# Designing a minibinder for the RNase P protein

A surface rich in arginine and lysine attracts acidic side chains, but charge alone does little to fix a partner in one orientation. This site on the ribonuclease P protein component of Enterobacterales posed that problem, with basic residues surrounding two phenylalanines and a stretch of β-strand. All structures and outcomes described here were computed, and none came from an experiment.

Target sequence: MSQFGLSRELRLLTTRHFKFVFEYPKRVSTRYITILSRFNKRNHPRIGLTVSKKNIKYAHERNRVKRLIRDSFRKNQYQLAEMDFIVIAKIGVSKVDNNELTGILERLWHHHYRLHQKY

Starting binder, 91 residues: DEIDDLIEIAKKYIKKYPEQEEFVEILEKIIDILEKIKEKGKMSKSQKDELEKELDKLDKFLEKHPDIDEDIYESDYDFIYPLLIFAFMYQ

Here is the predicted structure of the unmutated complex.
Amino acid sequence: MSQFGLSRELRLLTTRHFKFVFEYPKRVSTRYITILSRFNKRNHPRIGLTVSKKNIKYAHERNRVKRLIRDSFRKNQYQLAEMDFIVIAKIGVSKVDNNELTGILERLWHHHYRLHQKY
Amino acid sequence: DEIDDLIEIAKKYIKKYPEQEEFVEILEKIIDILEKIKEKGKMSKSQKDELEKELDKLDKFLEKHPDIDEDIYESDYDFIYPLLIFAFMYQ
């Protein structure tokens, strides 16, 4: 398994997984990142990414943004509520350096911690 | 333009793993469906269902081929999530 990968169990993998979140999403938005989320019936969170060429022109920038999102999710996974997450990278995010983007992501994940959620 | 990008990425992976007959067949079917959607400028319900069926086949294939799965997921040209978003959101 690569040093940057997530196990398939932690990923949204099918059209049905994405439909589940889109049906009734909780939405938290910043200037550069939107997170859509929905409580799942599993005992762990899952993540799907949307990092499009339309919003981020250059491939190396898309890879950087994807890596930062995946790393931040992996670091926070045990504290996150049992939700399926779709993380949307918005136009302009490529101009945000690693430290600032990591900070944005950490604040967004902290919002979704199990301790901060009500059933 | 976004359909063209997805087709190009699928063709890249066919060339990268030409020996994986099941993978190639799935990707060729996805390309055929996308080309027909592009020609019509819209996606019919049957085309959406057909695309979702091929995406399910792709998921099962990647589950059995973790090195290919990782290559796609980590790639500059990760098309799985854009293709899933396209299939779900296109109207």

Each step mutated the parent, meaning the best binder so far, and was compared with it.

## Helix 5 and the aromatic patch

Leu84Tyr, the first step, produced a large predicted loss. The binder's leucine had rested against target Thr14, Thr15 and Phe18, whereas the variant could not be placed reliably. The space was probably too tight for a phenol ring.

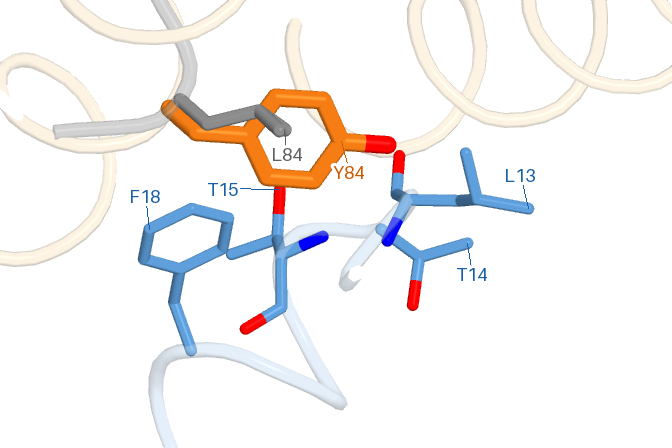
Leu84Tyr, overlaid on the parent's pose, near target Thr14, Thr15 and Phe18, with the old side chain gray, the new one orange and target residues blue. Each close-up shows one of several predicted models, with close polar atoms joined by dashes; some don't hold up in repeat predictions, and the text doesn't count them.

Tyr81Asn/Pro82Gln/Met89Thr outperformed the parent in silico by a wide margin. The binder's Tyr81 had hydrogen-bonded to the target's Leu12 backbone; asparagine bonded instead to the backbone of strand residue Leu49 and still touched Phe18. Where proline had made no steady contact, Gln82 hydrogen-bonded to target Thr50 and met Ser52, while Thr89 settled against target Phe22. Amides suit a strand's exposed polar groups, although no single mutation could be credited. Despite losing salt bridges to target Arg16, Lys19 and Lys53, this variant became the parent.

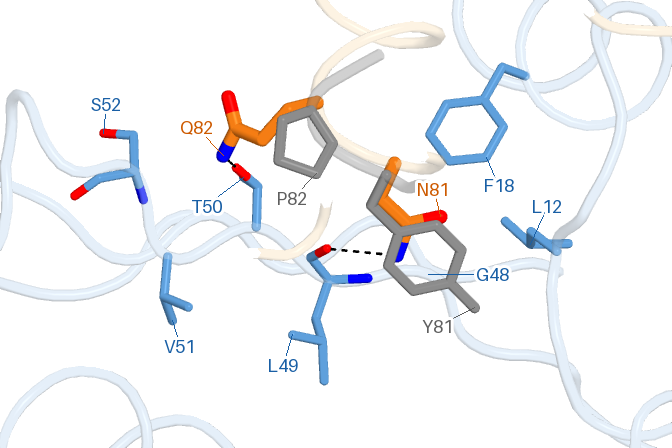
Tyr81Asn and Pro82Gln beside target Leu12, Phe18, Leu49, Thr50 and Ser52.

Leu62Asn/Glu63Asp/Phe88Trp was far inferior by the score. On helix 3, Asn62 remained marginal and Asp63 formed a salt bridge with target Arg8. The binder's Phe88 had spanned target Thr15, Phe18, Lys19 and Phe22, but tryptophan reached only the last two, and Thr89 came away from Phe22.

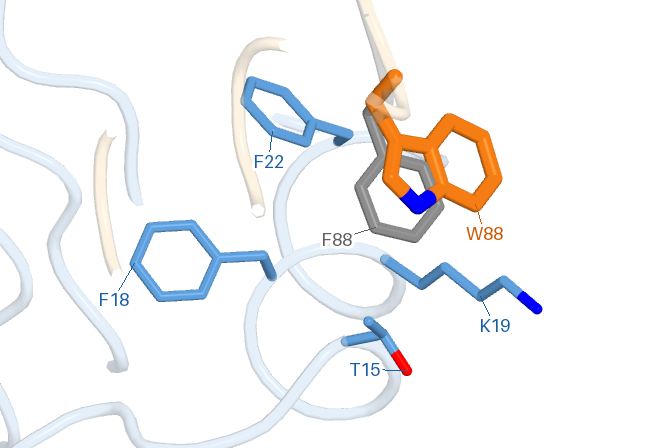
Phe88Trp with target Thr15, Phe18, Lys19 and Phe22.

Phe88Tyr alone also brought a large predicted loss. Tyrosine likewise gave up target Thr15 and Phe18, and helix 3 lost contacts with target Thr14 and Thr15. Even an added hydroxyl seemed to unseat the ring.

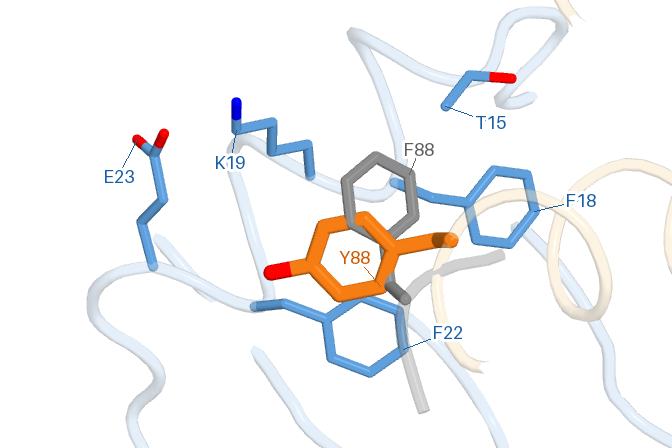
Phe88Tyr facing target Thr15, Phe18, Lys19 and Phe22.

## Acidic residues and the helical face

Glu52Ile/Glu63Asp/Glu74Asp underperformed badly in silico. Isoleucine kept the glutamate's contact with target Thr15, and Asp63 again paired with target Arg8. On helix 4, the shorter Asp74 lost the salt bridge to target Arg70, though its share of the outcome was not isolated.

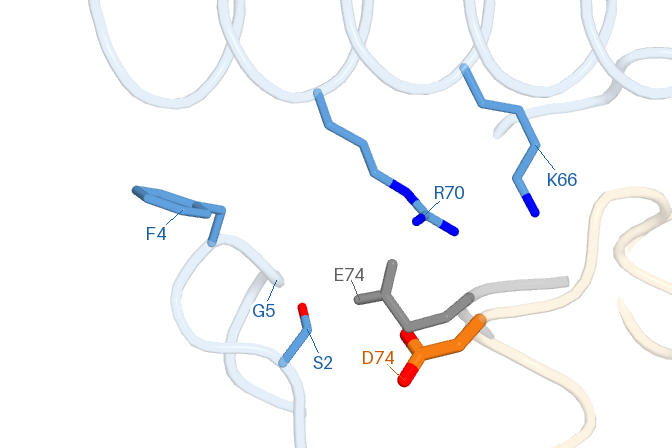
Glu74Asp near target Lys66 and Arg70.

With Asp78Thr, the predicted loss was large. This loop aspartate had lain against target Lys66, and the variant had no dependable binding mode. A neutral, β-branched residue may have cost charge complementarity or altered the loop's shape.

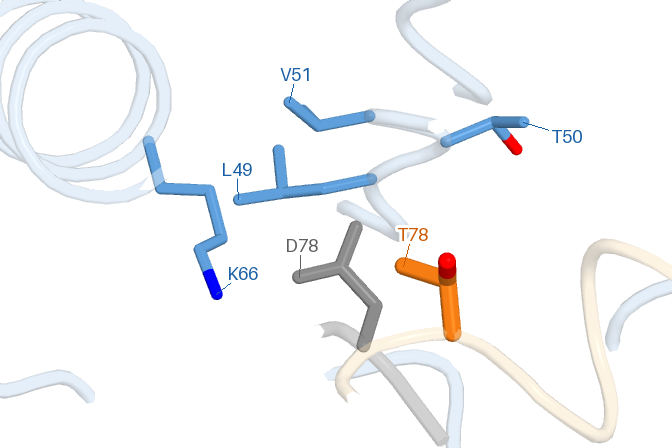
Asp78Thr beside target Leu49, Thr50, Val51 and Lys66.

Asp59Thr/Leu84Gln/Phe88Trp proved much inferior by the score. The binder's Thr59 could not keep the aspartate's salt bridge to target Arg8. Gln84 added a hydrogen bond to the target's Leu13 backbone but left Thr14, and Trp88 again missed Thr15 and Phe18.

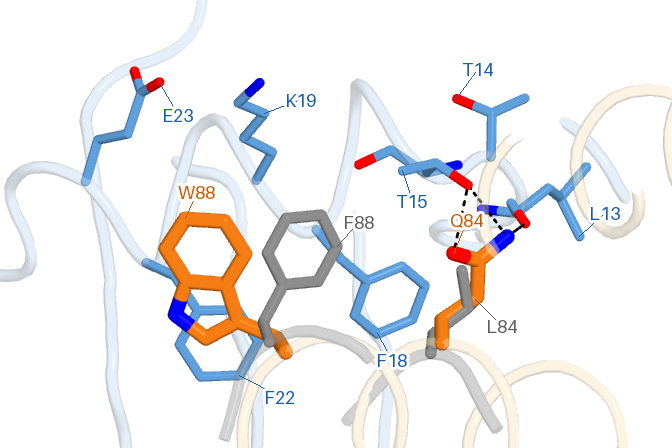
Leu84Gln and Phe88Trp with target Leu13, Thr15, Phe18 and Phe22.

Glu63Asp by itself underperformed in silico. Glutamate had only grazed target Arg8, whereas aspartate formed a salt bridge, so the contacts did not explain the result. Aspartate's lower helix propensity may have contributed.

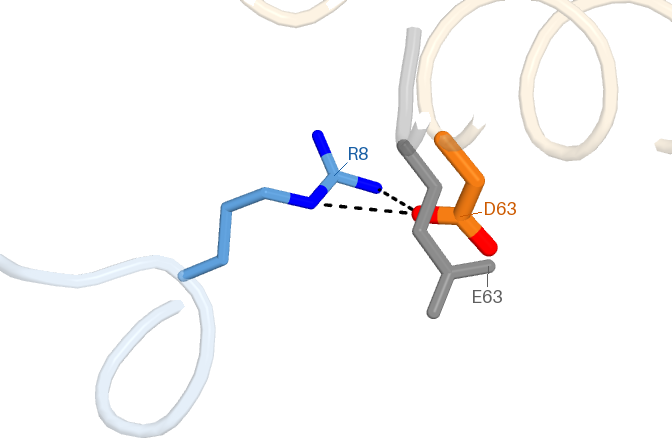
Glu63Asp next to target Arg8.

Phe88Lys gave a large predicted loss, with no reliable placement on the target. A flexible cation presumably replaced the ring poorly between target Phe18 and Phe22, especially with Lys19 alongside.

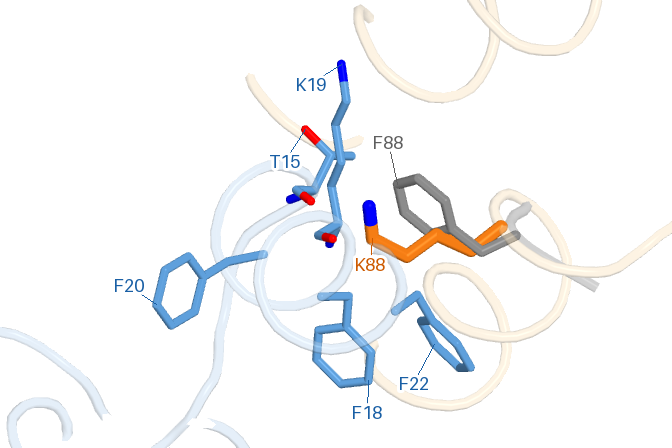
Phe88Lys, overlaid on the parent's pose, near target Phe18, Lys19 and Phe22.

Leu55Phe, on helix 3, was inferior by the score. Both side chains touched target Thr15, but the neighbouring binder Asp56 lost its hydrogen bond to that threonine. Contacts with target Lys53 and Lys66 also went, while binder Asp78 paired with target Arg70. The larger ring may have shifted the whole binder.

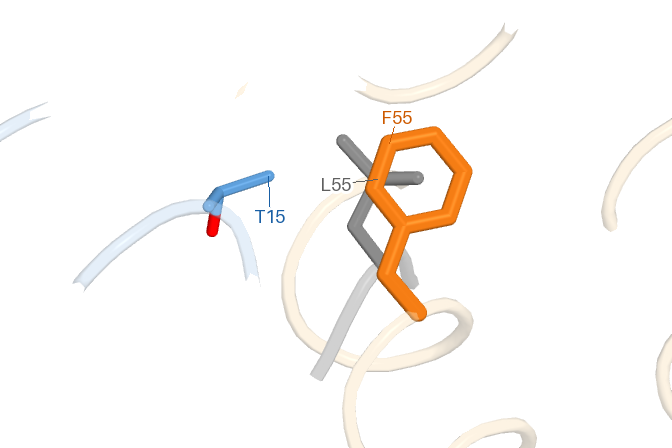
Leu55Phe against target Thr15.

Glu8Arg/Leu84Val/Phe88Arg resulted in a predicted loss. Reversing the charge on helix 1 broke a salt bridge to target Lys53, although binder Asp5 took over that pairing. Val84 retained the leucine's partners, and Arg88 lay along target Thr15, Phe18 and Phe22 but not Lys19. Touching similar residues was evidently not enough.

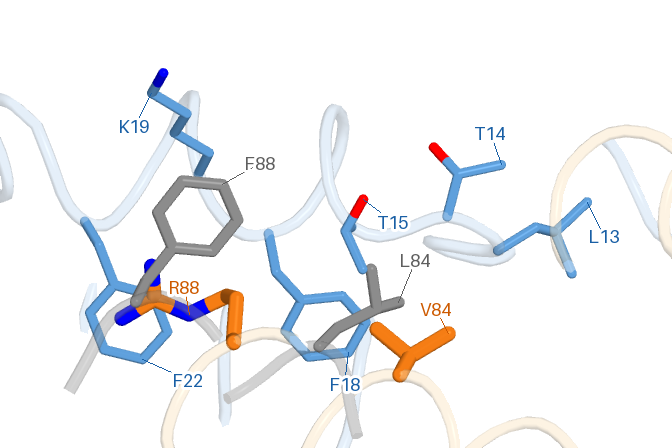
Leu84Val and Phe88Arg with target Thr14, Thr15, Phe18 and Phe22.

Asp69Gly/Glu70Phe/Phe88Gln was far inferior by the score, and its pose was uncertain. The binder's Asp69 had bridged target Arg8 and Arg11, while its Glu70 had no steady partner. The step removed helix 4 charge and the Phe88 ring together, so their costs could not be separated.

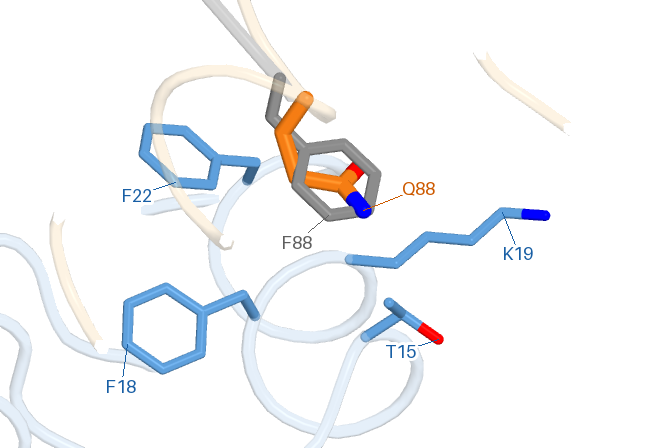
Phe88Gln, overlaid on the parent's pose, near target Phe18, Lys19 and Phe22.

Asp56His/Ser75Leu/Phe88Tyr heavily underperformed in silico and also lacked a trustworthy pose. In the parent, Asp56 had hydrogen-bonded to target Thr15, and the Ser75 backbone to target Lys66. Phe88Tyr had been costly alone, so the other mutations could not be judged.

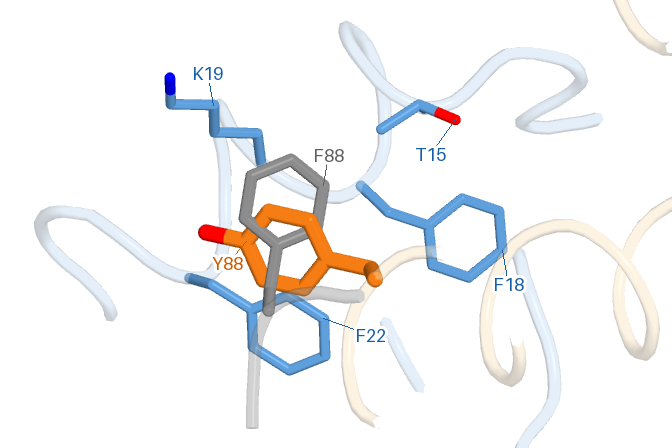
Phe88Tyr near target Thr15, Phe18, Lys19 and Phe22.

## Helix 4 and the start of helix 5

For Tyr73Trp, the outcome was a predicted loss. Tryptophan kept the tyrosine's contacts with target Leu6, Arg11, Arg70 and Lys66, and added a hydrogen bond from its backbone to Arg70. Nothing in these contacts accounted for the decline.

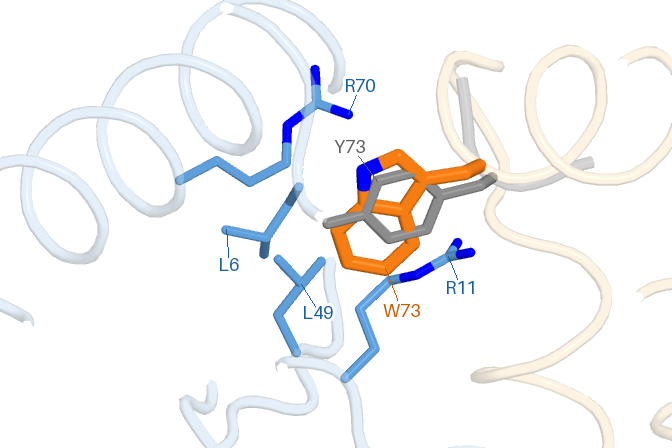
Tyr73Trp among target Leu6, Arg11 and Arg70.

Ile80Lys was superior by the score and became the parent. Isoleucine had only brushed target Leu13, whereas lysine hydrogen-bonded to its backbone. A long donor reaching a carbonyl could explain why a cation suited this basic target here. Nearby, binder Asp59 traded its salt bridge with target Arg8 for hydrogen bonds to Thr15, replacing Asp56 there, and binder Glu52 paired with target Lys19.

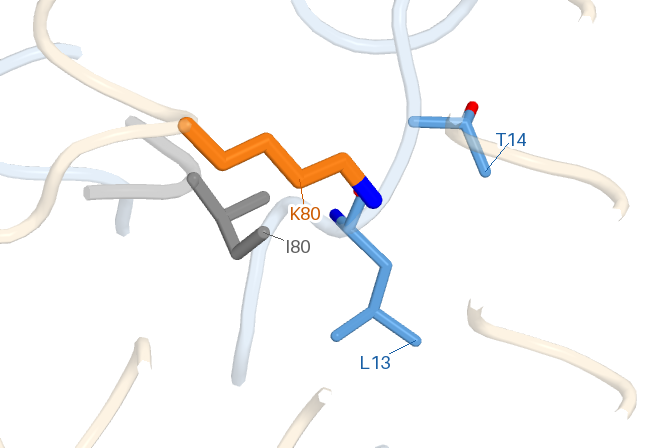
Ile80Lys beside target Leu13 and Thr14.

Glu74Lys left the score essentially unchanged and was not retained. In this parent the glutamate no longer bridged target Arg70, and both it and the lysine merely skimmed target Lys66. The position appeared to have become peripheral.

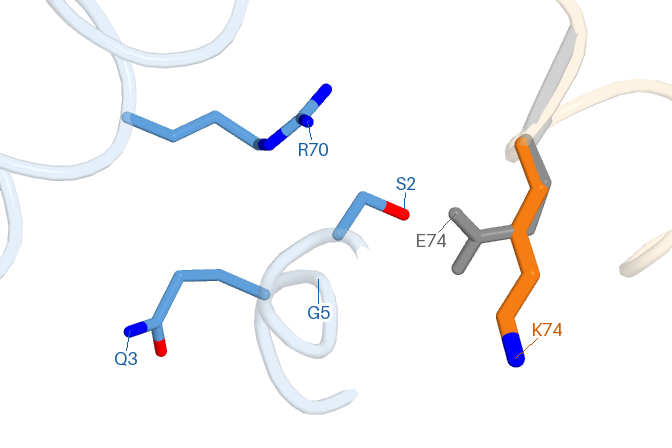
Glu74Lys near target Ser2, Gln3, Gly5 and Arg70.

## Between the target's helix and strand

Glu2Trp/Glu52Met/Phe88Gln underperformed in silico. The binder's Trp2 found a new contact with target Lys54, and Met52 exchanged the salt bridge to target Lys19 for packing against Thr15 and Lys19. Gln88 held only target Phe22, losing Thr15 and Lys19. The added nonpolar contacts apparently did not repay what was removed.

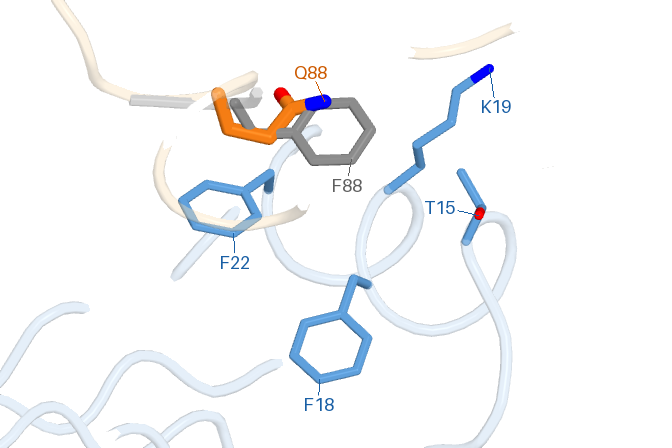
Phe88Gln with target Thr15, Phe18, Lys19 and Phe22.

Ile85Thr delivered a predicted gain and was kept. Isoleucine had touched target Phe18, Phe22 and Thr50. Threonine retained the last two and hydrogen-bonded to Thr50, while binder Phe88 regained contact with Phe18. A small side chain with both a methyl and a hydroxyl seemed well matched to this boundary between aromatic and polar surface.

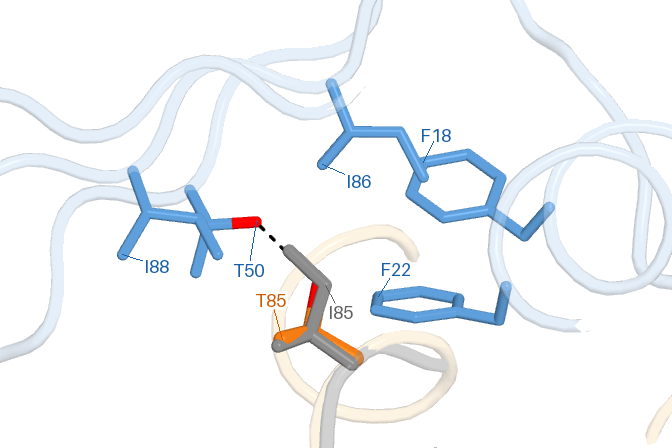
Ile85Thr among target Phe18, Phe22 and Thr50.

## What the target wants

The best design carried Ile80Lys/Tyr81Asn/Pro82Gln/Ile85Thr/Met89Thr. It was far superior to the start by the score, and its interface was predicted with confidence.

Final binder: DEIDDLIEIAKKYIKKYPEQEEFVEILEKIIDILEKIKEKGKMSKSQKDELEKELDKLDKFLEKHPDIDEDIYESDYDFKNQLLTFAFTYQ

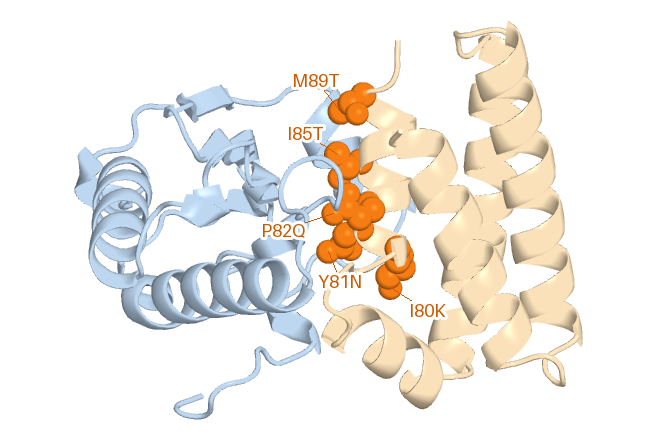
The final complex, with the target pale blue, the binder pale orange and side chains that differ from the start as orange spheres.

The predictions favored a helix 5 with a closely fitted nonpolar centre. Binder Leu84 covered target Thr15 and Phe18, and Phe88 extended that patch to Lys19 and Phe22. Every variant that replaced either residue lost ground, though often in combination with other mutations.

Around that centre, the predictions favored hydrogen-bonding side chains: Lys80 for the target's Leu13 backbone, Asn81 and Gln82 for the Leu49 and Val51 backbone, and Thr85 for Thr50. Binder Thr89 bordered target Phe22.

At the rim, binder Glu8, Glu52, Asp69, Glu70 and Asp76 paired with target Lys53, Lys19, Arg8, Arg11 and Arg62, respectively, and binder Asp59 held target Thr15. Tyr73 was preferred against the target's arginines, as was aspartate at binder position 78. The predictions argued against bulkier side chains at binder positions 55, 73, 84 and 88, and against treating an extra salt bridge as an improvement in itself.